Fitting a nanobody to an aromatic patch on RelE

An exposed aromatic ring offers a binder hydrophobic surface to bury, but the polar groups beside it need partners once they are shielded from water. The addiction module toxin RelE from Hyphomicrobiales poses this problem at a site of helices and loops, where phenylalanine and tyrosine lie among serine, threonine and aspartate.

RelE target sequence: MKLVWTARAKADLRAIALYVADFSPTAALALVRRLRSAAAQLVDYPHSGRAGRVEETRELVVAGTSYILPYRVRDGRVEILAVLHASRQWPGQL

Starting nanobody sequence: ELQLVESGGGLVQAGGSLTVSCAASGDGFSIQVMGWSRQAPGKERELVAEIFNDGTINYADTVKGRFTISRDNAKNTLYLQMNSLKPEDTAMYYCAALYFYRGVLFLHWGQGTQVTVSG

Structure prediction before any mutation:
């Protein structure tokens, strides 16, 4: 099982990191590490997230944060589709 | 919106001590990190000290052993105790908070308080 970050998900992660690093490079690094670690666990437990709001997706709530990782399991891959705030303003498509 | 109000700055002699404070107010915020950054004239702002919501504390190397950050969660107030002050500690000291509000991550800065170390 492979882990893949889509272009959207990579851009989301970078934007969050840059925003936080303006104050605290340590907090930015810690957040990125937590998000990457949560995503990496899906390789071993790909169905551990809840059923997603978008058909054929799942959602991992990242413990200790307000972030959600929408993802899908397809063709031997876990694909991280975005990094979203818990505000629940979901796009119509991922 | 989160409000951050710094106080306690002033003029102090080299070798002296000073405490600055930052009162946070507002509802519905989940503060993740608070800290102090400083900016001297002609220099870039630098992080001085920070405290995470789990109690983890981090200091800049230039202030370790002299400065102590603390947080009173009941009063939602952040403190920076500054001992053994040096002229190079002269700067505008800014309080900052990284927080969630309605699931969105925000960074908010206070207006700053001036610390001037003479001698």
């Amino acid at each position: 099982m492979k882990l893949v970050w889509t272009a959207r998900a990579k851009a989301d992660l970078r934007a969050i990191a840059l925003y936080v690093a303006d104050f605290s490079p340590t907090a930015a690094l810690a957040l990125v590490r937590r998000l990457r670690s949560a995503a990496a666990q899906l390789v071993d437990y790909p169905h551990s997230g809840r059923a997603g709001r978008v058909e054929e997706t799942r959602e991992l709530v990242v413990a200790g944060t307000s972030y959600i990782l929408p993802y899908r399991v397809r063709d031997g891959r876990v694909e991280i589709l975005a990094v979203l705030h818990a505000s629940r303003q979901w796009p119509g498509q991922l | 919106e989160l409000q951050l109000v710094e106080s306690g700055g002033g003029l102090v002699q080299a070798g002296g001590s000073l405490t600055v404070s930052c009162a946070a107010s507002g509802d519905g915020f989940s503060i993740q990190v608070m800290g102090w950054s400083r900016q001297a004239p002609g220099k870039e702002r630098e992080l001085v000290a920070e405290i995470f919501n789990d109690g983890t504390i981090n200091y800049a190397d230039t202030v370790k052993g002299r400065f102590t950050i603390s947080r009173d969660n009941a009063k939602n107030t952040l403190y920076l105790q500054m001992n053994s002050l040096k002229p190079e500690d002269t700067a505008m000291y800014y309080c900052a908070a990284l927080y969630f509000y309605r699931g969105v991550l925000f960074l908010h800065w206070g207006q700053g308080t001036q610390v001037t170390v003479s001698g």

Every structure and outcome here was computed, with no binding measurement behind it. Residues are numbered sequentially along each chain, not by an antibody scheme, and belong to the nanobody unless assigned to the target.

At the start, V33, L47, A96, L98, L107 and W109 surrounded target F23. R45 formed a salt bridge with target D22, E50 hydrogen-bonded to target S24, and F52 lay against target T26 and A27. In CDR3, F100 and L105 reached target S66 and Y67, respectively. Each variant was made from the best design so far, the incumbent, and compared with it.

The CDR3 mutation L107V ranked far better than the start. Like leucine, valine packed against target Y19 and F23 and made a backbone hydrogen bond to that tyrosine, while R102 gained a backbone hydrogen bond to target S87. The shorter, beta-branched side chain may have steadied an extended backbone. This variant became the incumbent.

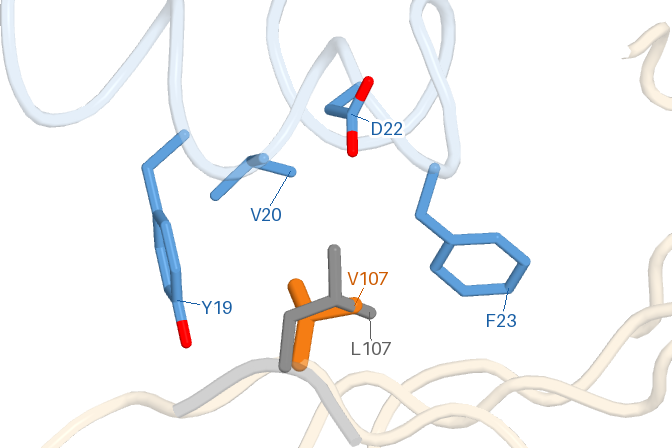
L107V beside target Y19, V20, D22 and F23, with the old side chain gray, the new one orange and the target blue. These views use one predicted model apiece and draw its polar contacts as dashes; the discussion ignores those that don't recur across predictions.

M34D, in CDR1, was expected to reduce affinity greatly. Methionine had only grazed target F23, yet the variant could not be placed reliably on RelE. This position usually faces the nanobody's core, where a charge could disturb the fold.

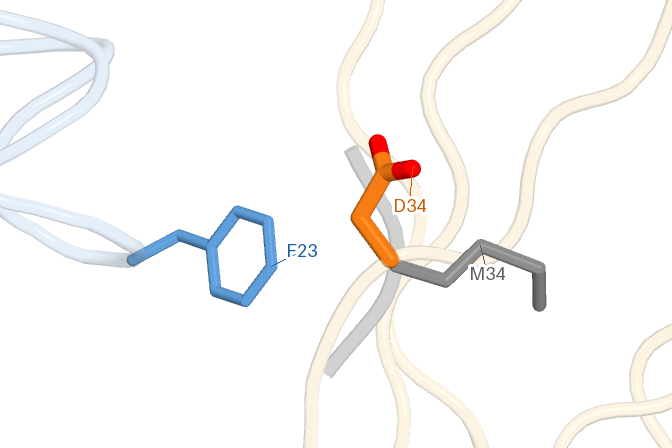
M34D overlaid on the incumbent's pose, near target F23.

In CDR2, F52H ranked far worse. Phenylalanine had covered target T26 and A27, whereas histidine retained only the alanine. A smaller, more polar ring probably suited their methyl groups less well.

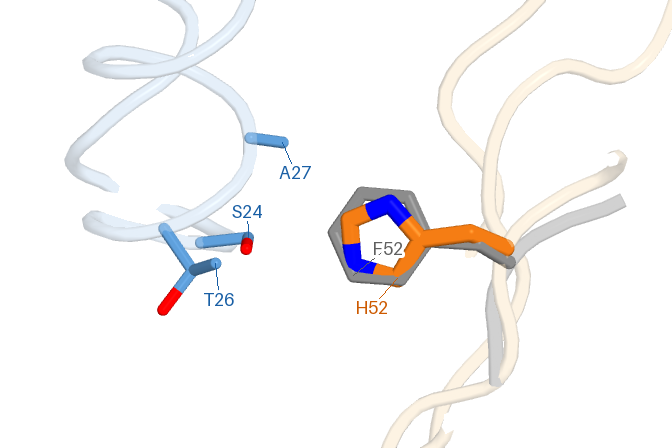
F52H with target S24, T26 and A27.

Combining E50Y with L105I sharply reduced predicted affinity. E50 had hydrogen-bonded to target S24, and L105 had rested on target Y67 with a backbone hydrogen bond to target H85. No dependable complex emerged, and the effects of the bulky ring and the altered branching could not be separated.

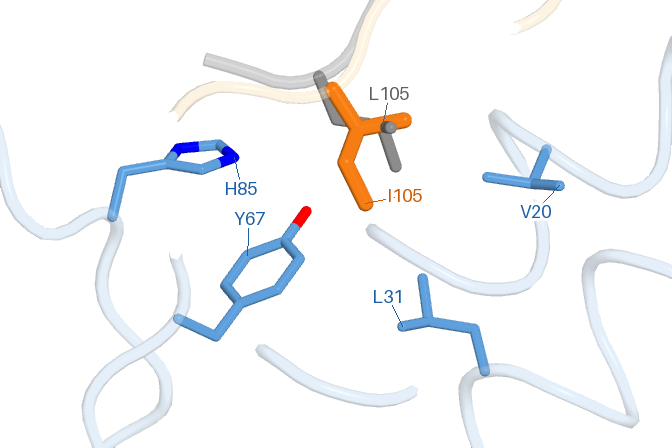
L105I overlaid on the incumbent's pose, near target V20, L31, Y67 and H85.

The pair M34I and L98I ranked worse. Residue 34 still only brushed target F23, while residue 98 kept that ring but lost target V20. V107 also lost target F23, although L105 gained target Y19 and W109 gained target D22. Either mutation might have shifted the packing unfavorably.

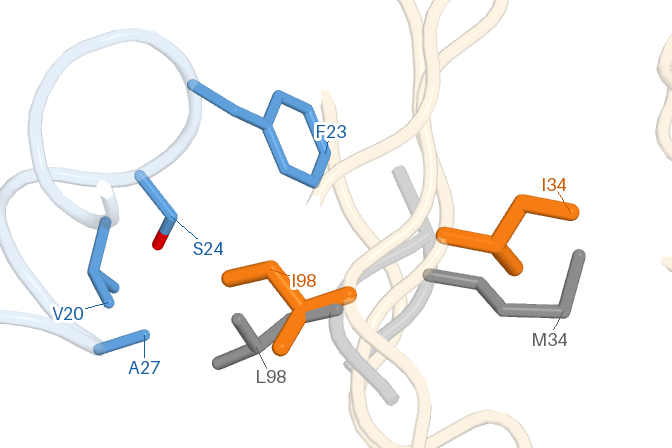
M34I and L98I with target V20, F23, S24 and A27.

A96L, at the base of CDR3, ranked far below the incumbent. Alanine had packed directly against target F23, and with leucine the binding arrangement became uncertain. There was probably room for little more than a methyl group.

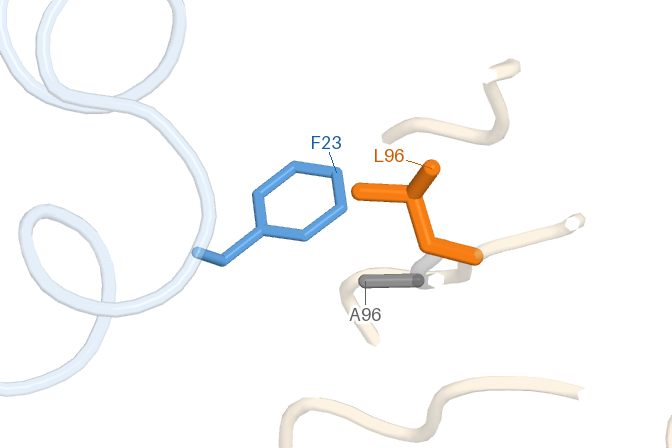
A96L beside target F23.

Together, M34Y and E50S were expected to reduce affinity severely, and no reliable pose was found. Tyrosine may have crowded the core where methionine had skirted target F23, or serine may have been too short to preserve glutamate's bond to target S24.

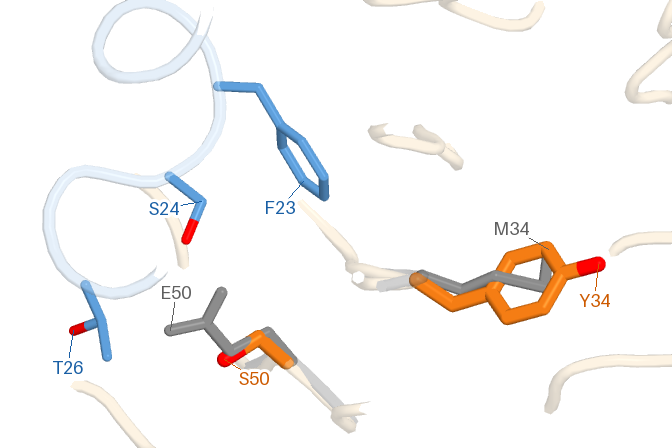
M34Y and E50S overlaid on the incumbent's pose, near target F23, S24 and T26.

V107F ranked far worse. Valine had fitted against target Y19 and F23, but phenylalanine gave no trustworthy complex. Another rigid ring was probably too large for this space.

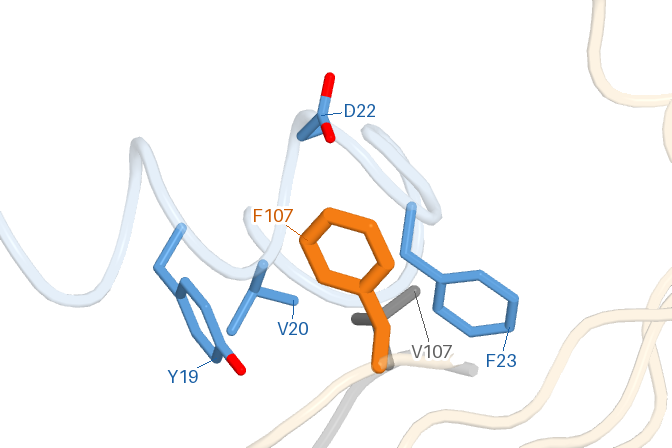
V107F with target Y19, V20, D22 and F23.

With G35F in CDR1, predicted affinity fell steeply. Glycine had been in marginal contact with target F23, and the variant had no well-defined pose. The absence of a side chain may have left space that the target's ring needed.

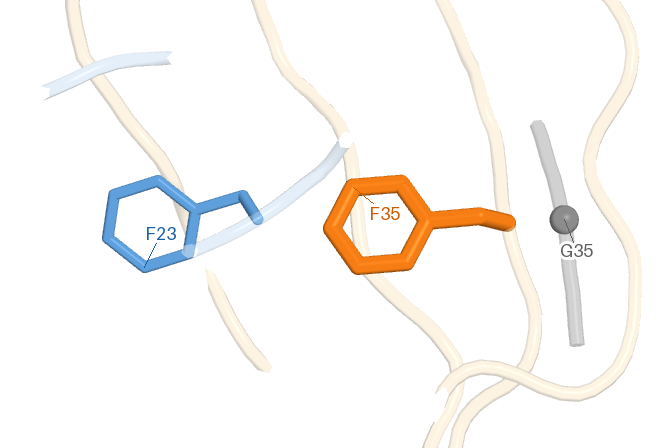
G35F beside target F23.

E50H also ranked far worse. Glutamate had hydrogen-bonded to target S24, whereas histidine left the nanobody's placement in doubt. The ring presumably could not match the carboxylate's reach or its ability to accept hydrogen bonds.

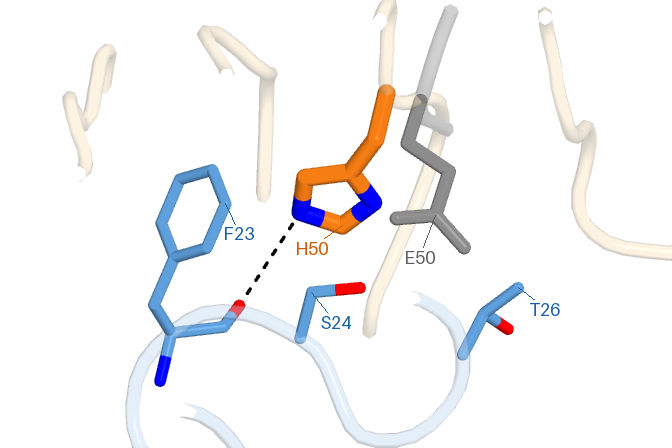
E50H with target F23, S24 and T26.

The CDR3 mutations F106K and V107I were together expected to enhance affinity. Residue 106 barely reached target Y19 before or after. Isoleucine preserved valine's backbone bond to target Y19 and its packing against target Y19 and F23, while F100 gained contact with target Y67. Isoleucine may have filled the space better, or lysine may have suited an exposed position, but neither was tested alone. Both entered the incumbent.

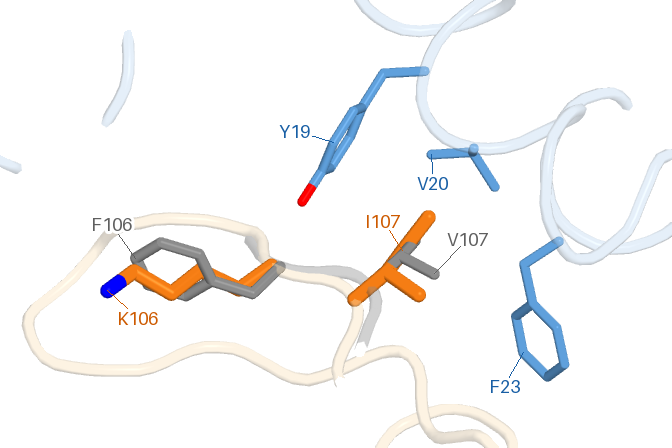
F106K and V107I with target Y19, V20 and F23.

F100E ranked worse than this new incumbent. Phenylalanine had lain across target T65, S66 and Y67; glutamate instead hydrogen-bonded to target S66, and L47 lost contact with target S24. The new bond probably did not repay the lost packing and the cost of partly desolvating a charge.

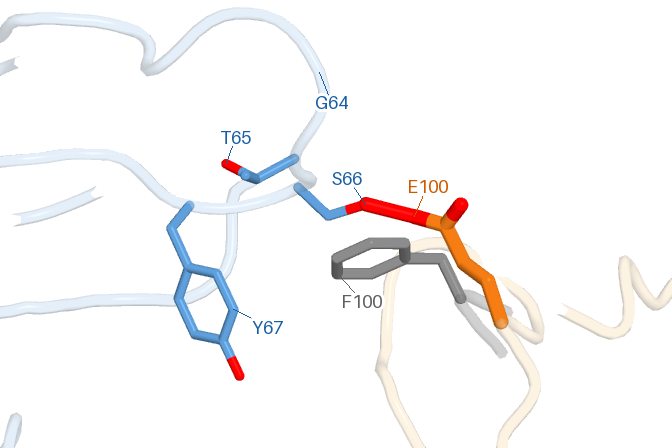
F100E with target G64, T65, S66 and Y67.

A large drop in predicted affinity followed G35R with L98P, and no credible complex remained. Arginine added bulk and charge near target F23, while proline replaced a leucine that had packed against target V20 and F23 and could have distorted CDR3. Either might have sufficed.

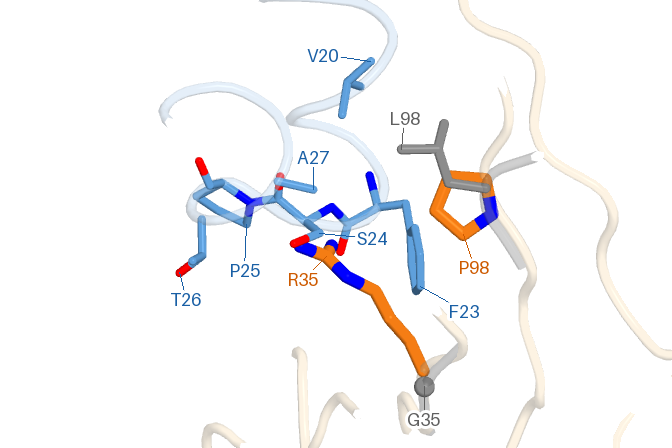
G35R and L98P overlaid on the incumbent's pose, near target V20, F23, S24, P25, T26 and A27.

The variant carrying L105W and I107T ranked far worse. L105 had touched target Y67, and I107 target Y19 and F23, but their replacements could not be positioned confidently. Tryptophan may have been too large, or threonine too polar despite its beta branch.

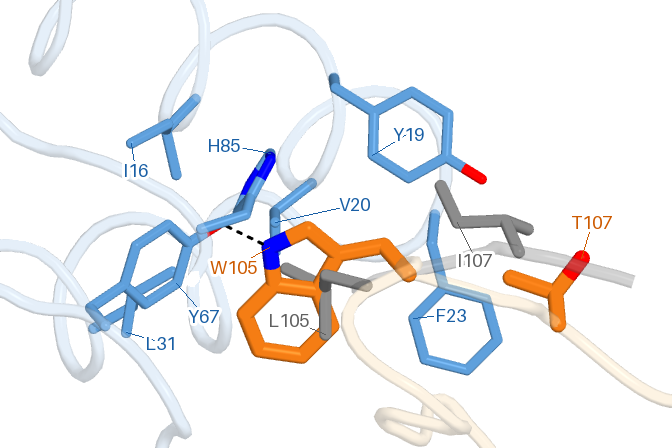
L105W and I107T with target I16, Y19, V20, F23, L31, Y67 and H85.

L98W with L105Y was expected to reduce affinity greatly. L98 had met target V20 and F23, and L105 target Y67. The aromatic replacements yielded no reliable pose, suggesting crowding at one or both positions.

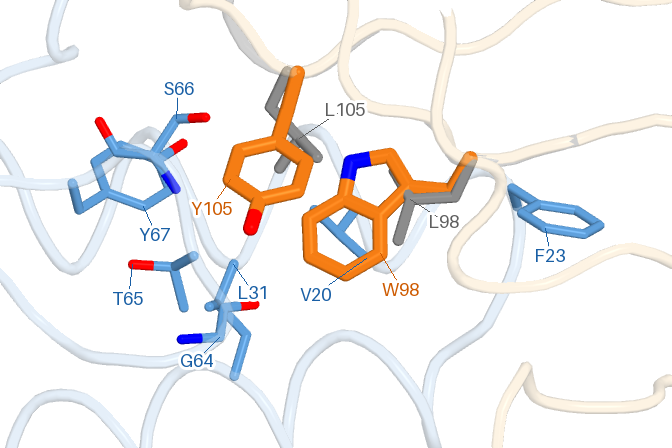
L98W and L105Y overlaid on the incumbent's pose, near target V20, F23, L31, G64, T65, S66 and Y67.

E50D ranked worse. Aspartate kept the hydrogen bond to target S24 and added one to target T26, which N58 now touched. However, F52 exchanged target T26 for target A30, and L47 lost target F23. The shorter acid may have secured its bonds by pulling the interface out of register.

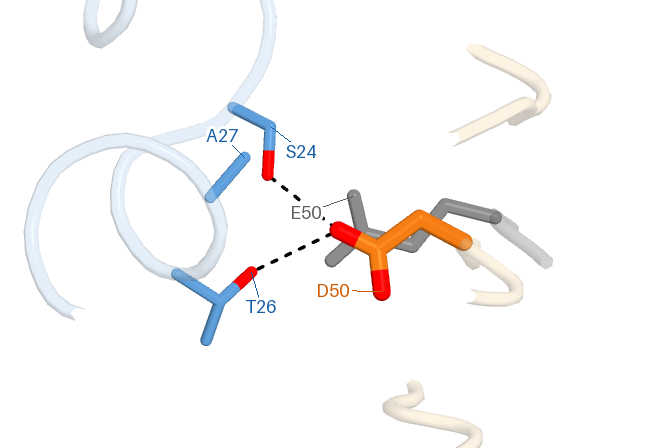
E50D with target S24, T26 and A27.

I107M reduced predicted affinity sharply. Methionine retained isoleucine's contacts with target Y19 and F23 and added target V20, while L47 lost target S24. These contacts do not explain so large a fall, though ordering a flexible, unbranched chain may have been costly.

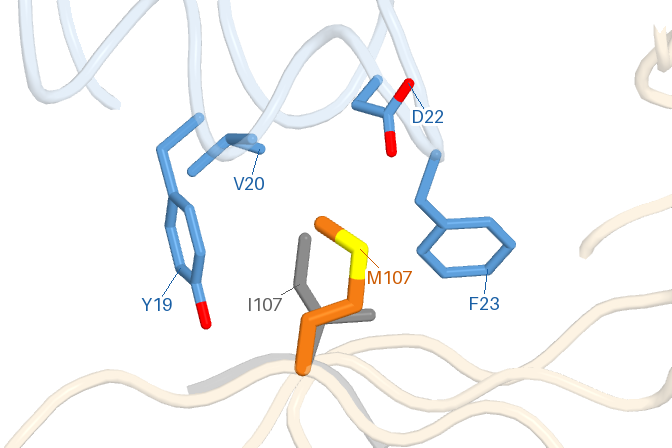
I107M with target Y19, V20, D22 and F23.

I107F likewise ranked far worse. Isoleucine's fit against target Y19 and F23 gave way to an uncertain pose, again suggesting that an aromatic ring was too bulky here.

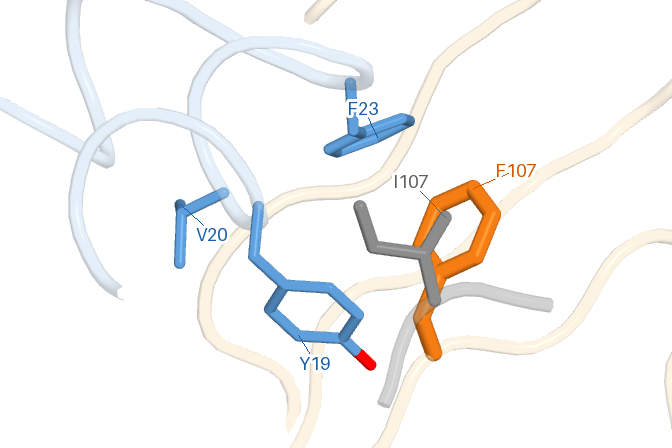
I107F with target Y19, V20 and F23.

F100I was expected to enhance affinity. Of phenylalanine's contacts with target T65, S66 and Y67, isoleucine kept only the serine, and L47 lost target S24, so the contacts do not account for the gain. A compact nonpolar side chain may have suited the CDR3 conformation. The mutation was kept.

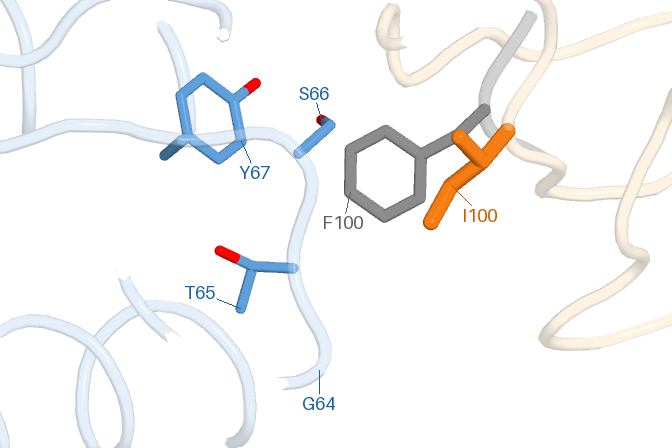
F100I with target G64, T65, S66 and Y67.

The best design overall thus differed from the start by F100I, F106K and L107I. It ranked far better than the start and had a confidently predicted interface, in which I107 also reached target V20 and V104 lay against target H85.

Final nanobody sequence: ELQLVESGGGLVQAGGSLTVSCAASGDGFSIQVMGWSRQAPGKERELVAEIFNDGTINYADTVKGRFTISRDNAKNTLYLQMNSLKPEDTAMYYCAALYIYRGVLKIHWGQGTQVTVSG

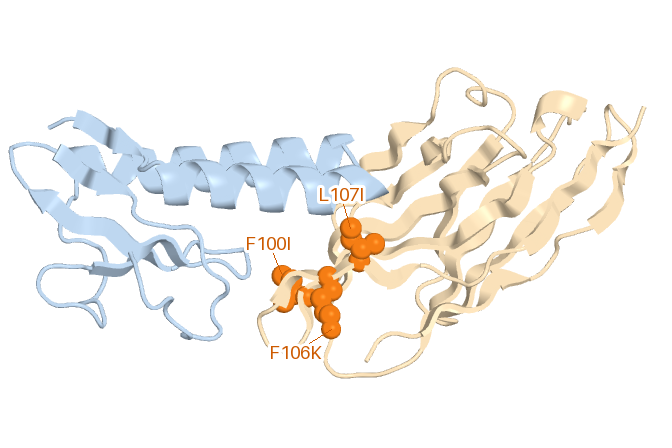
The final complex, with RelE pale blue, the nanobody pale orange and side chains that differ from the start as orange spheres.

The predictions favored a close hydrophobic enclosure of target F23 by V33, L47, A96, L98, I107 and W109, with G35 and A96 left small and M34 retained. Position 107 did best with a nonpolar, beta-branched side chain and a backbone bond to target Y19; leucine, methionine and phenylalanine all fared much worse. Around this center, the favored designs kept the R45 salt bridge to target D22, glutamate at 50 for target S24, phenylalanine at 52 for target T26 and A27, and leucine at 105 for target Y67, although R45 was never varied and L105 never alone. Beside target S66, position 100 preferred isoleucine to a ring or an acid. The changes to avoid were added bulk around target F23, an acid at 34, and new hydrogen bonds obtained at the expense of nonpolar packing.